Residue replacements in a nanobody designed against ClpS

The target was the Clp protease adaptor protein ClpS from a Chlorobiota bacterium.

Target sequence: MFLMHSTEQAPDILEIYEIETVDSQNANGNGNVILFNDDYHTFDDVIVQILKATHCSIQKAEQYTWEVHNNGKSNVFQGSIVDCLFVSAVLEEIDLKTHIEY

Starting nanobody, numbered sequentially along the chain: QVQLVESGGGLVRTGGSLRLSCAASGSIHKDYIFKWYRQAPGLQREWIATILVLGYVQYASSVEGRFTGSRENEETVYLYLNNLEPEDTAVYYCEVFNLNELEYYWGQGTQVTVSS

Backbone model:
């Protein structure tokens, strides 16, 4: 469940995925970036970061954020493994939790 | 710049209902995320609800089931306050986040007073 922007914050445990990639062989990509729910970010924070990471429409970023809120996770990007690493890194700049499926 | 106008506050008895409204104007780009907050005397401001661009609504647990947020259009949202209790007495504020500008705007607030 995402929270409003508030003065109440708790420490978070950051999970970082580092993946060595040979993505040049898979240009169309079977990689997926899965974004997970947390109790520390507001909807605003998440929507803005998805826009920054994926360059999707505002409507899509909002839809993904709502999916994460309701279902606990959302597939917010599909592409090459190299691109997924980049998207994941941008999302994790603000300590969002991601996982790359390939 | 975005201007916010809240309205609909007032004095109501326990168990009563009110409808608050917030209208935003002044930007040609209208991807607005609206939020409702309240602040009772001597307490910190409390988040109540977030109304997203597409009309999805997230509620604080303290008001879920009693309050309903809705989006009338790109520029106007409502907050329906039902089954009001004296503990709901507060100034209710609207905040807008404009996703196109990445800027936050606040209204002046509207007073809700719930009497026994």
């Amino acid at each position: 469940m995402f929270l409003m922007h508030s003065t109440e914050q708790a420490p978070d445990i950051l999970e970082i995925y580092e993946i060595e990639t040979v993505d040049s062989q898979n240009a169309n990509g079977n990689g997926n970036v899965i974004l997970f729910n947390d109790d520390y970010h507001t909807f605003d924070d998440v929507i803005v970061q998805i826009l920054k990471a994926t360059h999707c429409s505002i409507q899509k970023a909002e839809q993904y954020t709502w999916e994460v809120h309701n279902n606990g996770k959302s597939n917010v990007f599909q592409g090459s493994i190299v691109d997924c690493l980049f998207v994941s890194a941008v999302l994790e700049e603000i300590d969002l939790k991601t996982h790359i499926e390939y | 710049q975005v201007q916010l106008v809240e309205s609909g506050g007032g004095l109501v008895r326990t168990g009563g209902s009110l409808r608050l409204s917030c209208a935003a104007s002044g930007s040609i780009h209208k991807d607005y995320i609206f939020k409702w907050y309240r602040q009772a005397p001597g307490l910190q401001r409390e988040w109540i609800a977030t109304i997203l661009v597409l009309g999805y609504v997230q509620y604080a647990s303290s008001v879920e089931g009693r309050f309903t947020g809705s989006r009338e259009n790109e520029e106007t949202v409502y907050l329906y306050l039902n089954n009001l209790e004296p503990e709901d007495t507060a100034v209710y504020y609207c905040e807008v986040f404009n996703l196109n500008e990445l800027e936050y705007y606040w209204g002046q607030g509207t007073q809700v007073t719930v009497s026994s």

All structures and outcomes here came from computer prediction, not from measurement.

The first variant, L52G/Y56R/F97L, changed two binding loops of the starting design, which served as the parent. In CDR2, Leu52 had rested against the target's Phe43 and Glu62, and Tyr56 against its Trp66; in CDR3, Phe97 had touched the target's Asp44 and Val48. Predicted binding was much weaker, and the parent was kept. The binder could not be placed reliably on the target. Nonpolar surface had been reduced at all three positions, so the loss could not be assigned to any one replacement.

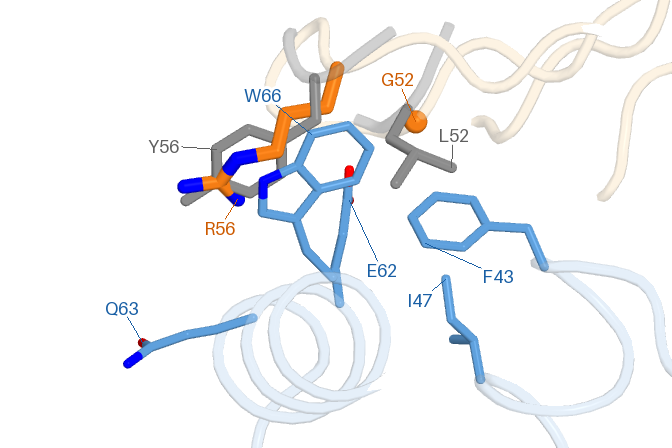
L52G and Y56R near target Phe43, Glu62 and Trp66, with old side chains in gray, new ones in orange and target residues in blue. Each close-up shows one of several predicted models, with close polar atoms joined by dashes; the text follows the consensus of the predictions, so the two can differ.

Y56M changed only the tyrosine that lay against the target's Trp66. This variant was predicted to bind more weakly and was set aside. Its position on the target was uncertain. Methionine is hydrophobic but flexible, and probably made a poorer partner for tryptophan than a flat aromatic ring.

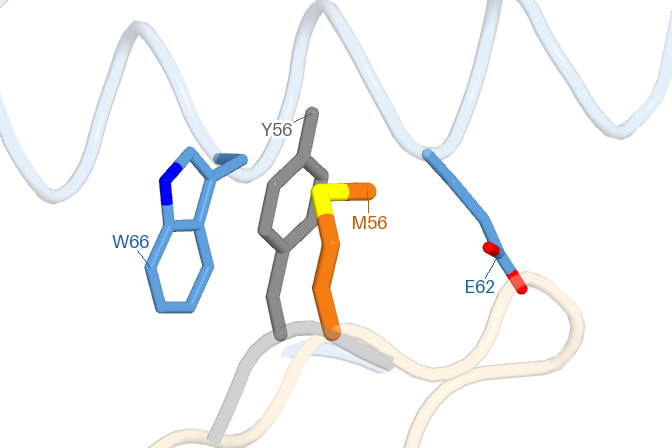
Y56M beside target Glu62 and Trp66.

H29S replaced a CDR1 histidine that had no consistent contact with the target. Predicted affinity was essentially unchanged, and His29 was retained. Serine made no lasting contact either, suggesting that this position lay outside the interface.

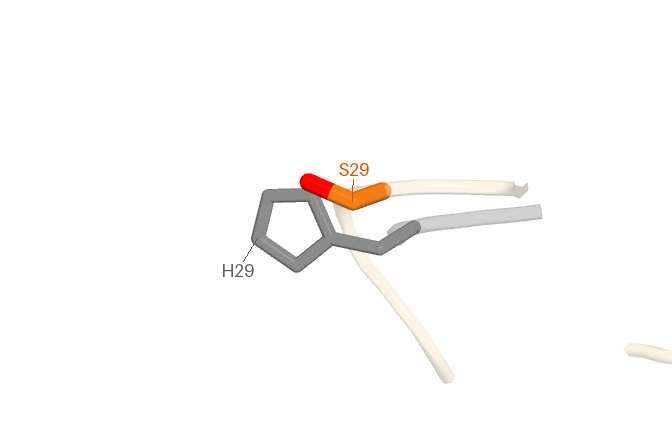
H29S, with no target residue close enough to be drawn.

Q58G removed a CDR2 side chain that had touched the target's Phe43 and His69 and hydrogen-bonded to the histidine. The calculation favored this variant, which became the parent. Gly58 had no persistent contact with the target, so new contacts at this position did not explain the gain. The bond to His69 appeared dispensable, perhaps because an exposed hydrogen bond must compete with water.

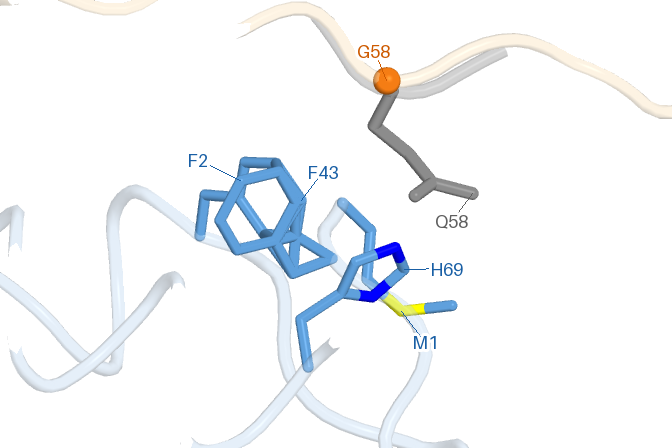
Q58G near target Phe43 and His69.

In the new parent, the binder's Leu52 touched the target's Phe43, Glu62 and Trp66, and L52V shortened it by one carbon. Predicted affinity decreased, so leucine stayed. Valine still reached Phe43 and Glu62 but not Trp66, and that lost packing may have been the cost in this Gly58 background.

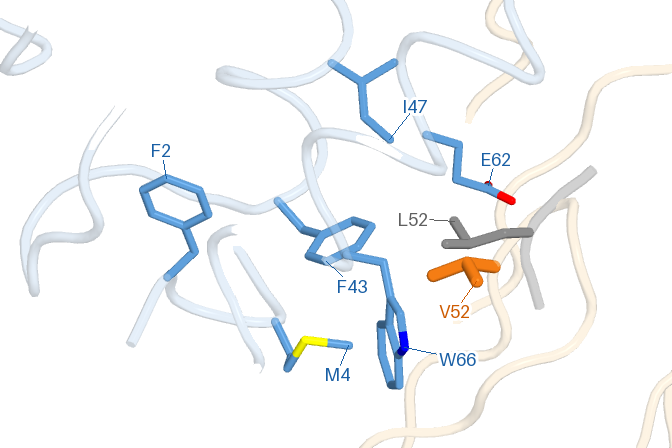
L52V among target Phe43, Ile47, Glu62 and Trp66.

L52K put a long, positively charged side chain in place of the same leucine, between the target's Phe43, Glu62 and Trp66. It was predicted to impair binding severely and was dropped. No dependable binding arrangement emerged. Lysine might have paired with Glu62, but burying its charge beside aromatic rings probably cost more than such a pair could return.

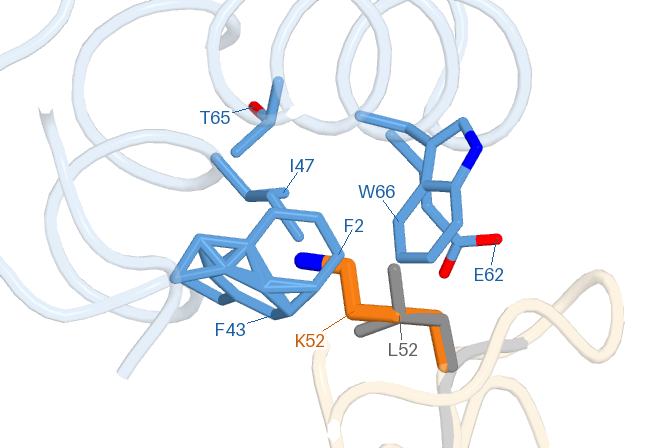
L52K, overlaid on the parent's pose, near target Phe43, Glu62 and Trp66.

L52V/G58Q/N100R combined the shorter residue at position 52 with a return to glutamine at 58 and an arginine in CDR3. Leu52 had touched the target's Phe43, Glu62 and Trp66, Gly58 had made no regular contact, and Asn100 had only grazed the target's Ile58. The variant was predicted to bind more tightly, and all three replacements were carried forward.

Val52 now met the target's Phe43, Ile47 and Glu62, and Arg100 lay against its Ile58. The restored Gln58 had different partners than before: it hydrogen-bonded to the backbone of the target's His41 and Phe43 and packed against Thr42 and Phe43. The binder's Ile33 and Lys35 gained packing on target Asp44, and its framework Trp47 on target Thr42, while Phe97 lost touch with target Asp44 and Leu99 with target Ile47. Valine at 52 and glutamine at 58 had each been the less favored choice earlier, so their value seemed to depend on context. Arg100 was never added alone, and no single replacement could take the credit.

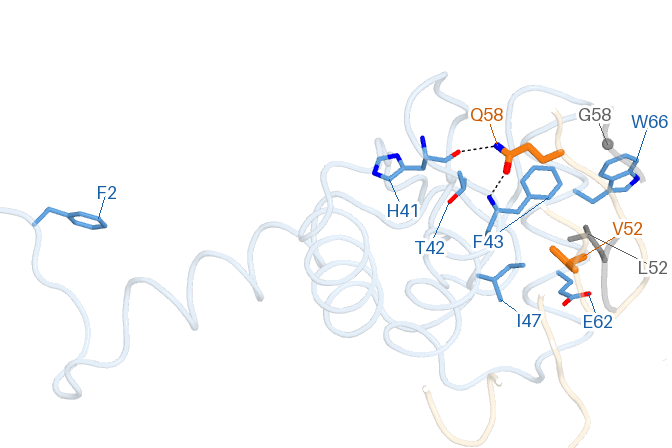
L52V and G58Q near target His41, Thr42, Phe43, Ile47 and Glu62.

V52N/Q58Y/R100Q revisited those three positions. Val52 had sat against the target's Phe43, Ile47 and Glu62, Gln58 had bonded to the backbone of its His41 and Phe43, and Arg100 had touched its Ile58. The combination was strongly disfavored by the calculation, and the parent stood. The modelled complex was too uncertain to interpret. A polar asparagine in a largely nonpolar site and the loss of the glutamine amide at 58 were both plausible causes.

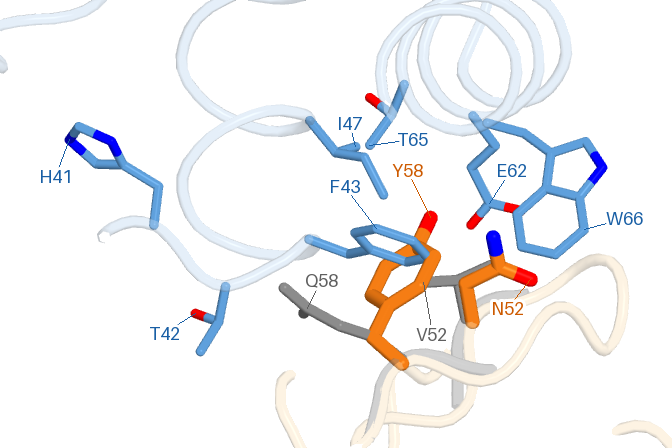
Q58Y and V52N, overlaid on the parent's pose, near target His41, Thr42, Phe43 and Ile47.

D31E/T50S/L99F made one replacement in each binding loop. Asp31 and Leu99 had both leaned on the target's Ile58, while Thr50 had lightly brushed its Thr42, Phe43 and Asp44. Predicted affinity fell sharply, and none of the three was kept. The binder had no well-defined placement. Enlarging two residues beside the same isoleucine may have crowded it, though this variant could not separate their effects from that of Ser50.

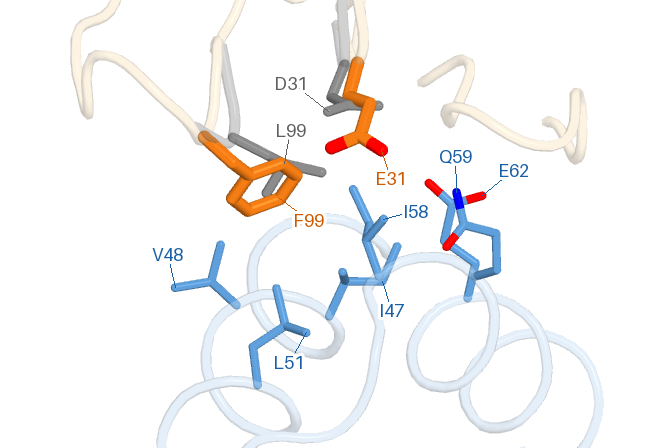
L99F and D31E around target Leu51, Ile58 and Gln59.

D31Y exchanged the small, acidic CDR1 residue next to the target's Ile58 for an aromatic one. The variant was predicted to bind far more weakly and was discarded. It gave no trustworthy pose. Tyrosine can pack well against isoleucine, but there may have been too little room here, or aspartate may have helped to shape the loop.

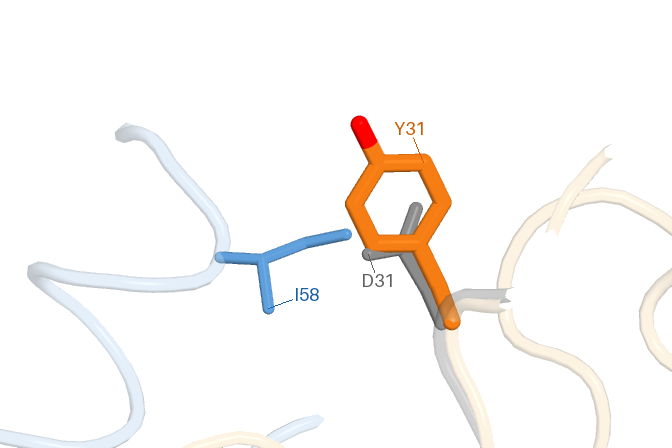
D31Y, overlaid on the parent's pose, beside target Ile58.

L54R replaced a CDR2 leucine that lay against the target's Gln59 and Glu62 and made a backbone hydrogen bond to Glu62. Predicted binding was much weaker, so Leu54 remained. The calculation did not settle on a reliable complex. A nearby glutamate was not enough to make arginine useful, possibly because the site depended on the close fit of leucine against the target helix.

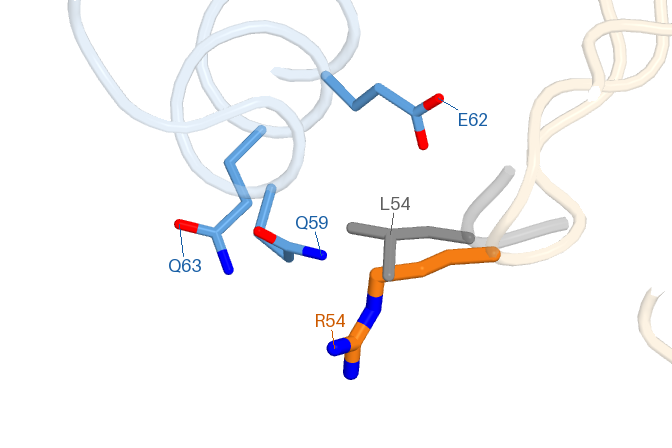
L54R, overlaid on the parent's pose, near target Gln59, Glu62 and Gln63.

L99F was then tried alone, enlarging the CDR3 leucine that touched the target's Ile58. The calculation disfavored it heavily, and the parent was unchanged. Phe99 kept the contact with Ile58 and also reached the target's Leu51, but the binder's Asp31 lost its hold on Ile58. The ring may have gained its contact by displacing a neighbor. This replacement alone could have accounted for the result of D31E/T50S/L99F, leaving the effects of the other two unknown.

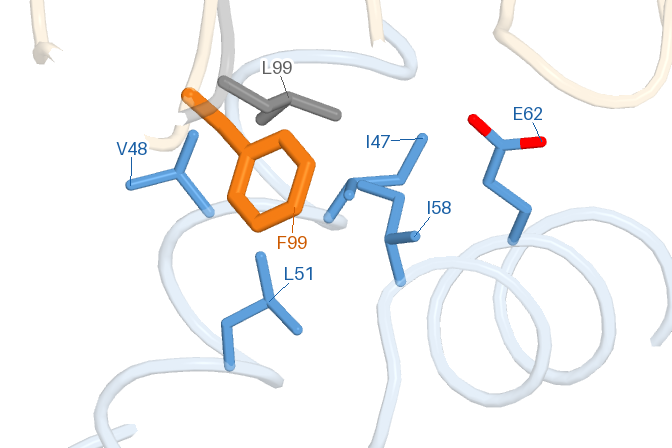
L99F among target Ile47, Val48, Leu51 and Ile58.

V52P introduced proline where valine had packed against the target's Phe43, Ile47 and Glu62. Predicted affinity decreased greatly, and valine was retained. No convincing pose was found. Although proline is small and nonpolar, it restricts the backbone and lacks an amide hydrogen, so it may have distorted the stretch of CDR2 that bonded to Glu62.

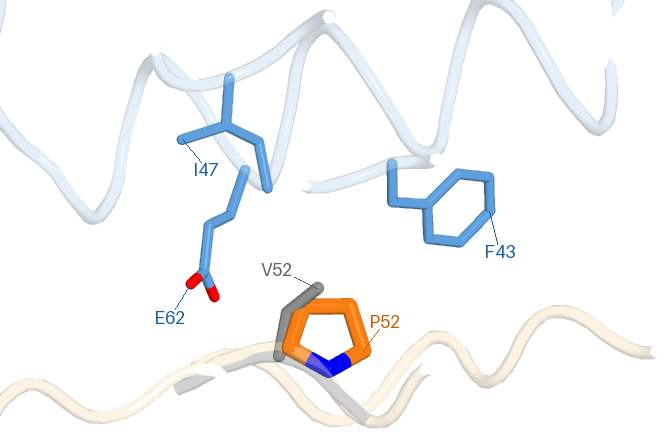
V52P, overlaid on the parent's pose, near target Phe43, Ile47 and Glu62.

L54F offered a larger hydrophobic side chain in place of the leucine on the target's Gln59 and Glu62. It was predicted to impair binding markedly and was not adopted. The binder's placement was again unreliable. With both arginine and phenylalanine disfavored, charge alone could not explain this position, and size or shape seemed more likely to matter.

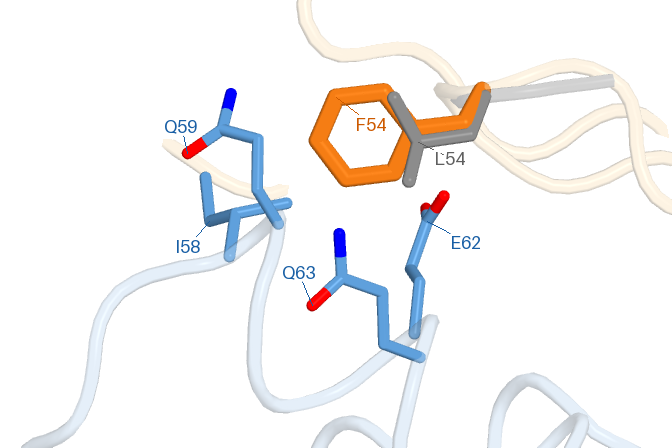
L54F, overlaid on the parent's pose, near target Ile58, Gln59 and Glu62.

V52G/Y56E/N98L altered Val52, which touched the target's Phe43, Ile47 and Glu62, and Tyr56, which touched its Glu62 and Trp66, along with Asn98, which had no stable contact. This variant was predicted to bind much more weakly, leaving the parent in place. Its interface could not be modelled with confidence. Glycine would have left a gap, and glutamate would have traded an aromatic ring for a negative charge near Glu62. Either could have been responsible, and the effect of Leu98 remained unknown.

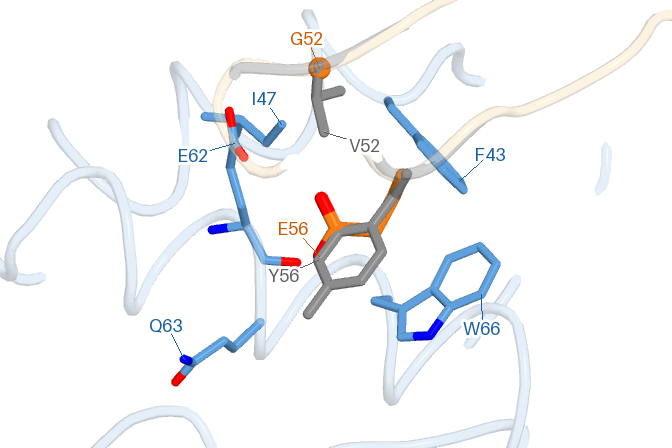
Y56E and V52G, overlaid on the parent's pose, near target Phe43, Ile47, Glu62 and Trp66.

V52R placed arginine at the position where valine met the target's Phe43, Ile47 and Glu62. Predicted binding was weaker, and the replacement was left behind. The binder shifted, with Arg52 forming a salt bridge to the target's Asp44 and touching Glu62, but no longer Phe43 or Ile47. Val53 gained contact with target Gln59, and Leu99 with target Asp44 and Val48. Meanwhile Ile33 and Lys35 lost their packing on target Asp44, and Trp47 on target Thr42. The salt bridge apparently did not repay the lost packing.

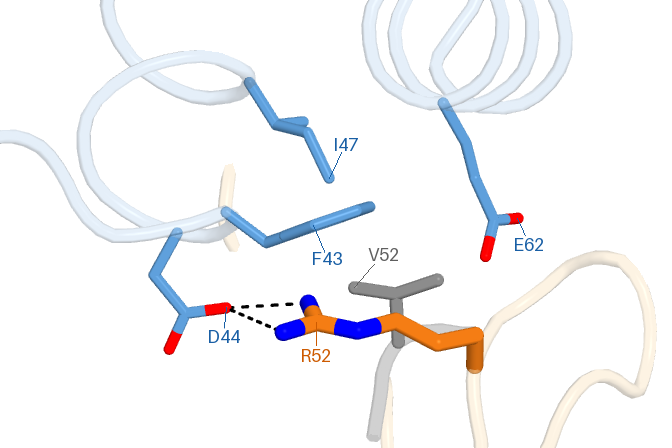
V52R among target Phe43, Asp44, Ile47 and Glu62.

L54I swapped the leucine on the target's Gln59 and Glu62 for its isomer. Predicted affinity dropped steeply, and leucine was kept. The variant had no credible pose. Isoleucine matches leucine in size and hydrophobicity but branches closer to the backbone, which may have spoiled the packing or the backbone hydrogen bond to Glu62. Taken together, the replacements at 54 pointed to a need for leucine's particular shape.

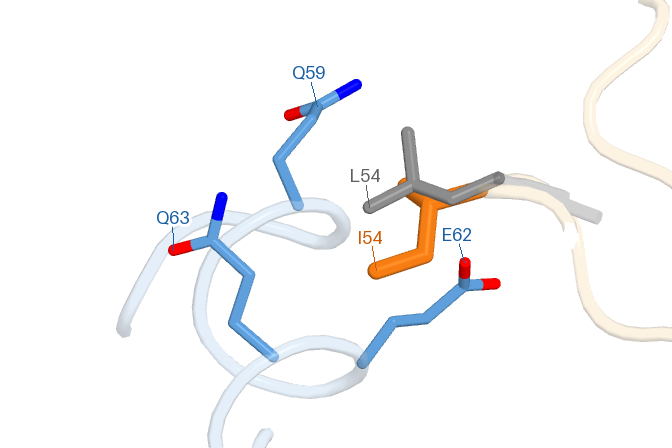
L54I, overlaid on the parent's pose, near target Gln59, Glu62 and Gln63.

Q58R replaced the binder's glutamine that packed against the target's Thr42 and Phe43 and bonded to the backbone of His41 and Phe43. The calculation strongly disfavored it, so Gln58 stayed. No secure placement was obtained. Glutamine can both donate and accept hydrogen bonds, whereas the longer arginine side chain only donates, and it probably could not fit this target loop in the same way.

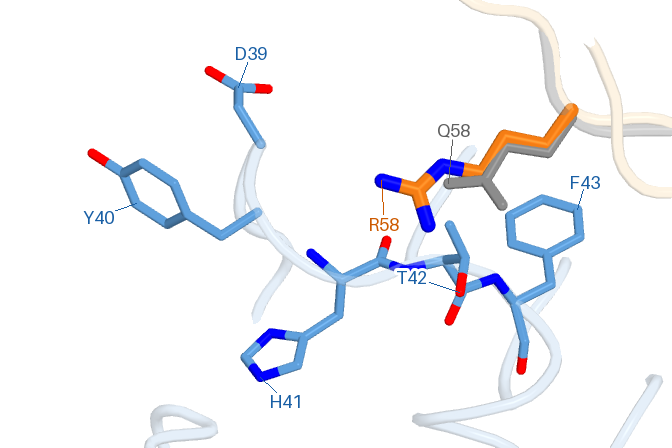
Q58R, overlaid on the parent's pose, near target His41, Thr42 and Phe43.

F97L, earlier part of a triple replacement, was now made alone at the CDR3 phenylalanine that rested on the target's Val48. It was predicted to improve binding and was carried forward. Leu97 itself only skimmed the target's Asp44 and Val48, but the binder's Ile33 and Leu99 gained packing on target Ile47, and Leu102 on target Val48. Removing the ring probably let these neighbors settle against the helix. This suggested that the first variant's loss had come from its CDR2 replacements, although the parent had changed since then.

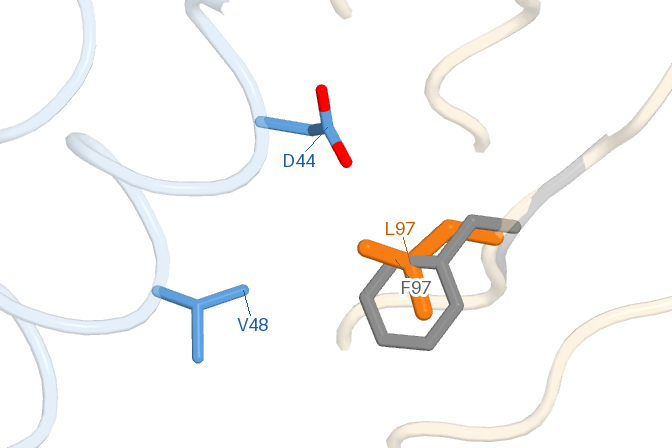
F97L beside target Asp44 and Val48.

That variant was the best design overall. It differed from the start by L52V/F97L/N100R, with position 58 back at glutamine, and was predicted to bind far more tightly, through a confidently modelled interface.

Final nanobody: QVQLVESGGGLVRTGGSLRLSCAASGSIHKDYIFKWYRQAPGLQREWIATIVVLGYVQYASSVEGRFTGSRENEETVYLYLNNLEPEDTAVYYCEVLNLRELEYYWGQGTQVTVSS

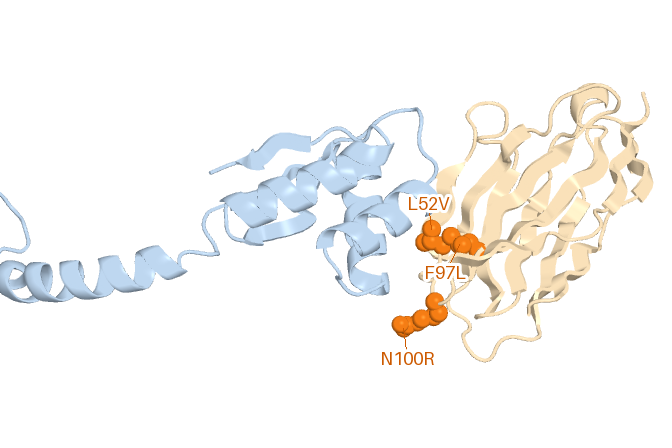
The final complex, with the target in pale blue, the binder in pale orange and side chains that differ from the start as orange spheres.

The predictions favored a binder that covered the target's Phe43, Ile47, Val48 and Ile58 with closely fitted, mostly aliphatic side chains. Position 52 called for a compact hydrophobic residue, valine in the final context, and 54 for leucine against the target's Gln59 and Glu62. An aromatic Tyr56 suited target Trp66. Leucine was preferred to phenylalanine at both 97 and 99, with Ile33 and Leu102 completing the packing, and Asp31 and Arg100 flanking target Ile58. The modelled polar anchors were the backbone bonds from Val53 and Leu54 to target Glu62, the bonds from Gln58 to the backbone of target His41 and Phe43, and the salt bridge from Lys35 to target Asp44.

The calculation argued against adding positive charge at 52, 54 or 58 despite the acidic target residues nearby, and against proline at 52, isoleucine at 54, methionine at 56 and aromatic bulk at 31, 54, 97 or 99. It tended to reward side chains that left room for their neighbors to pack.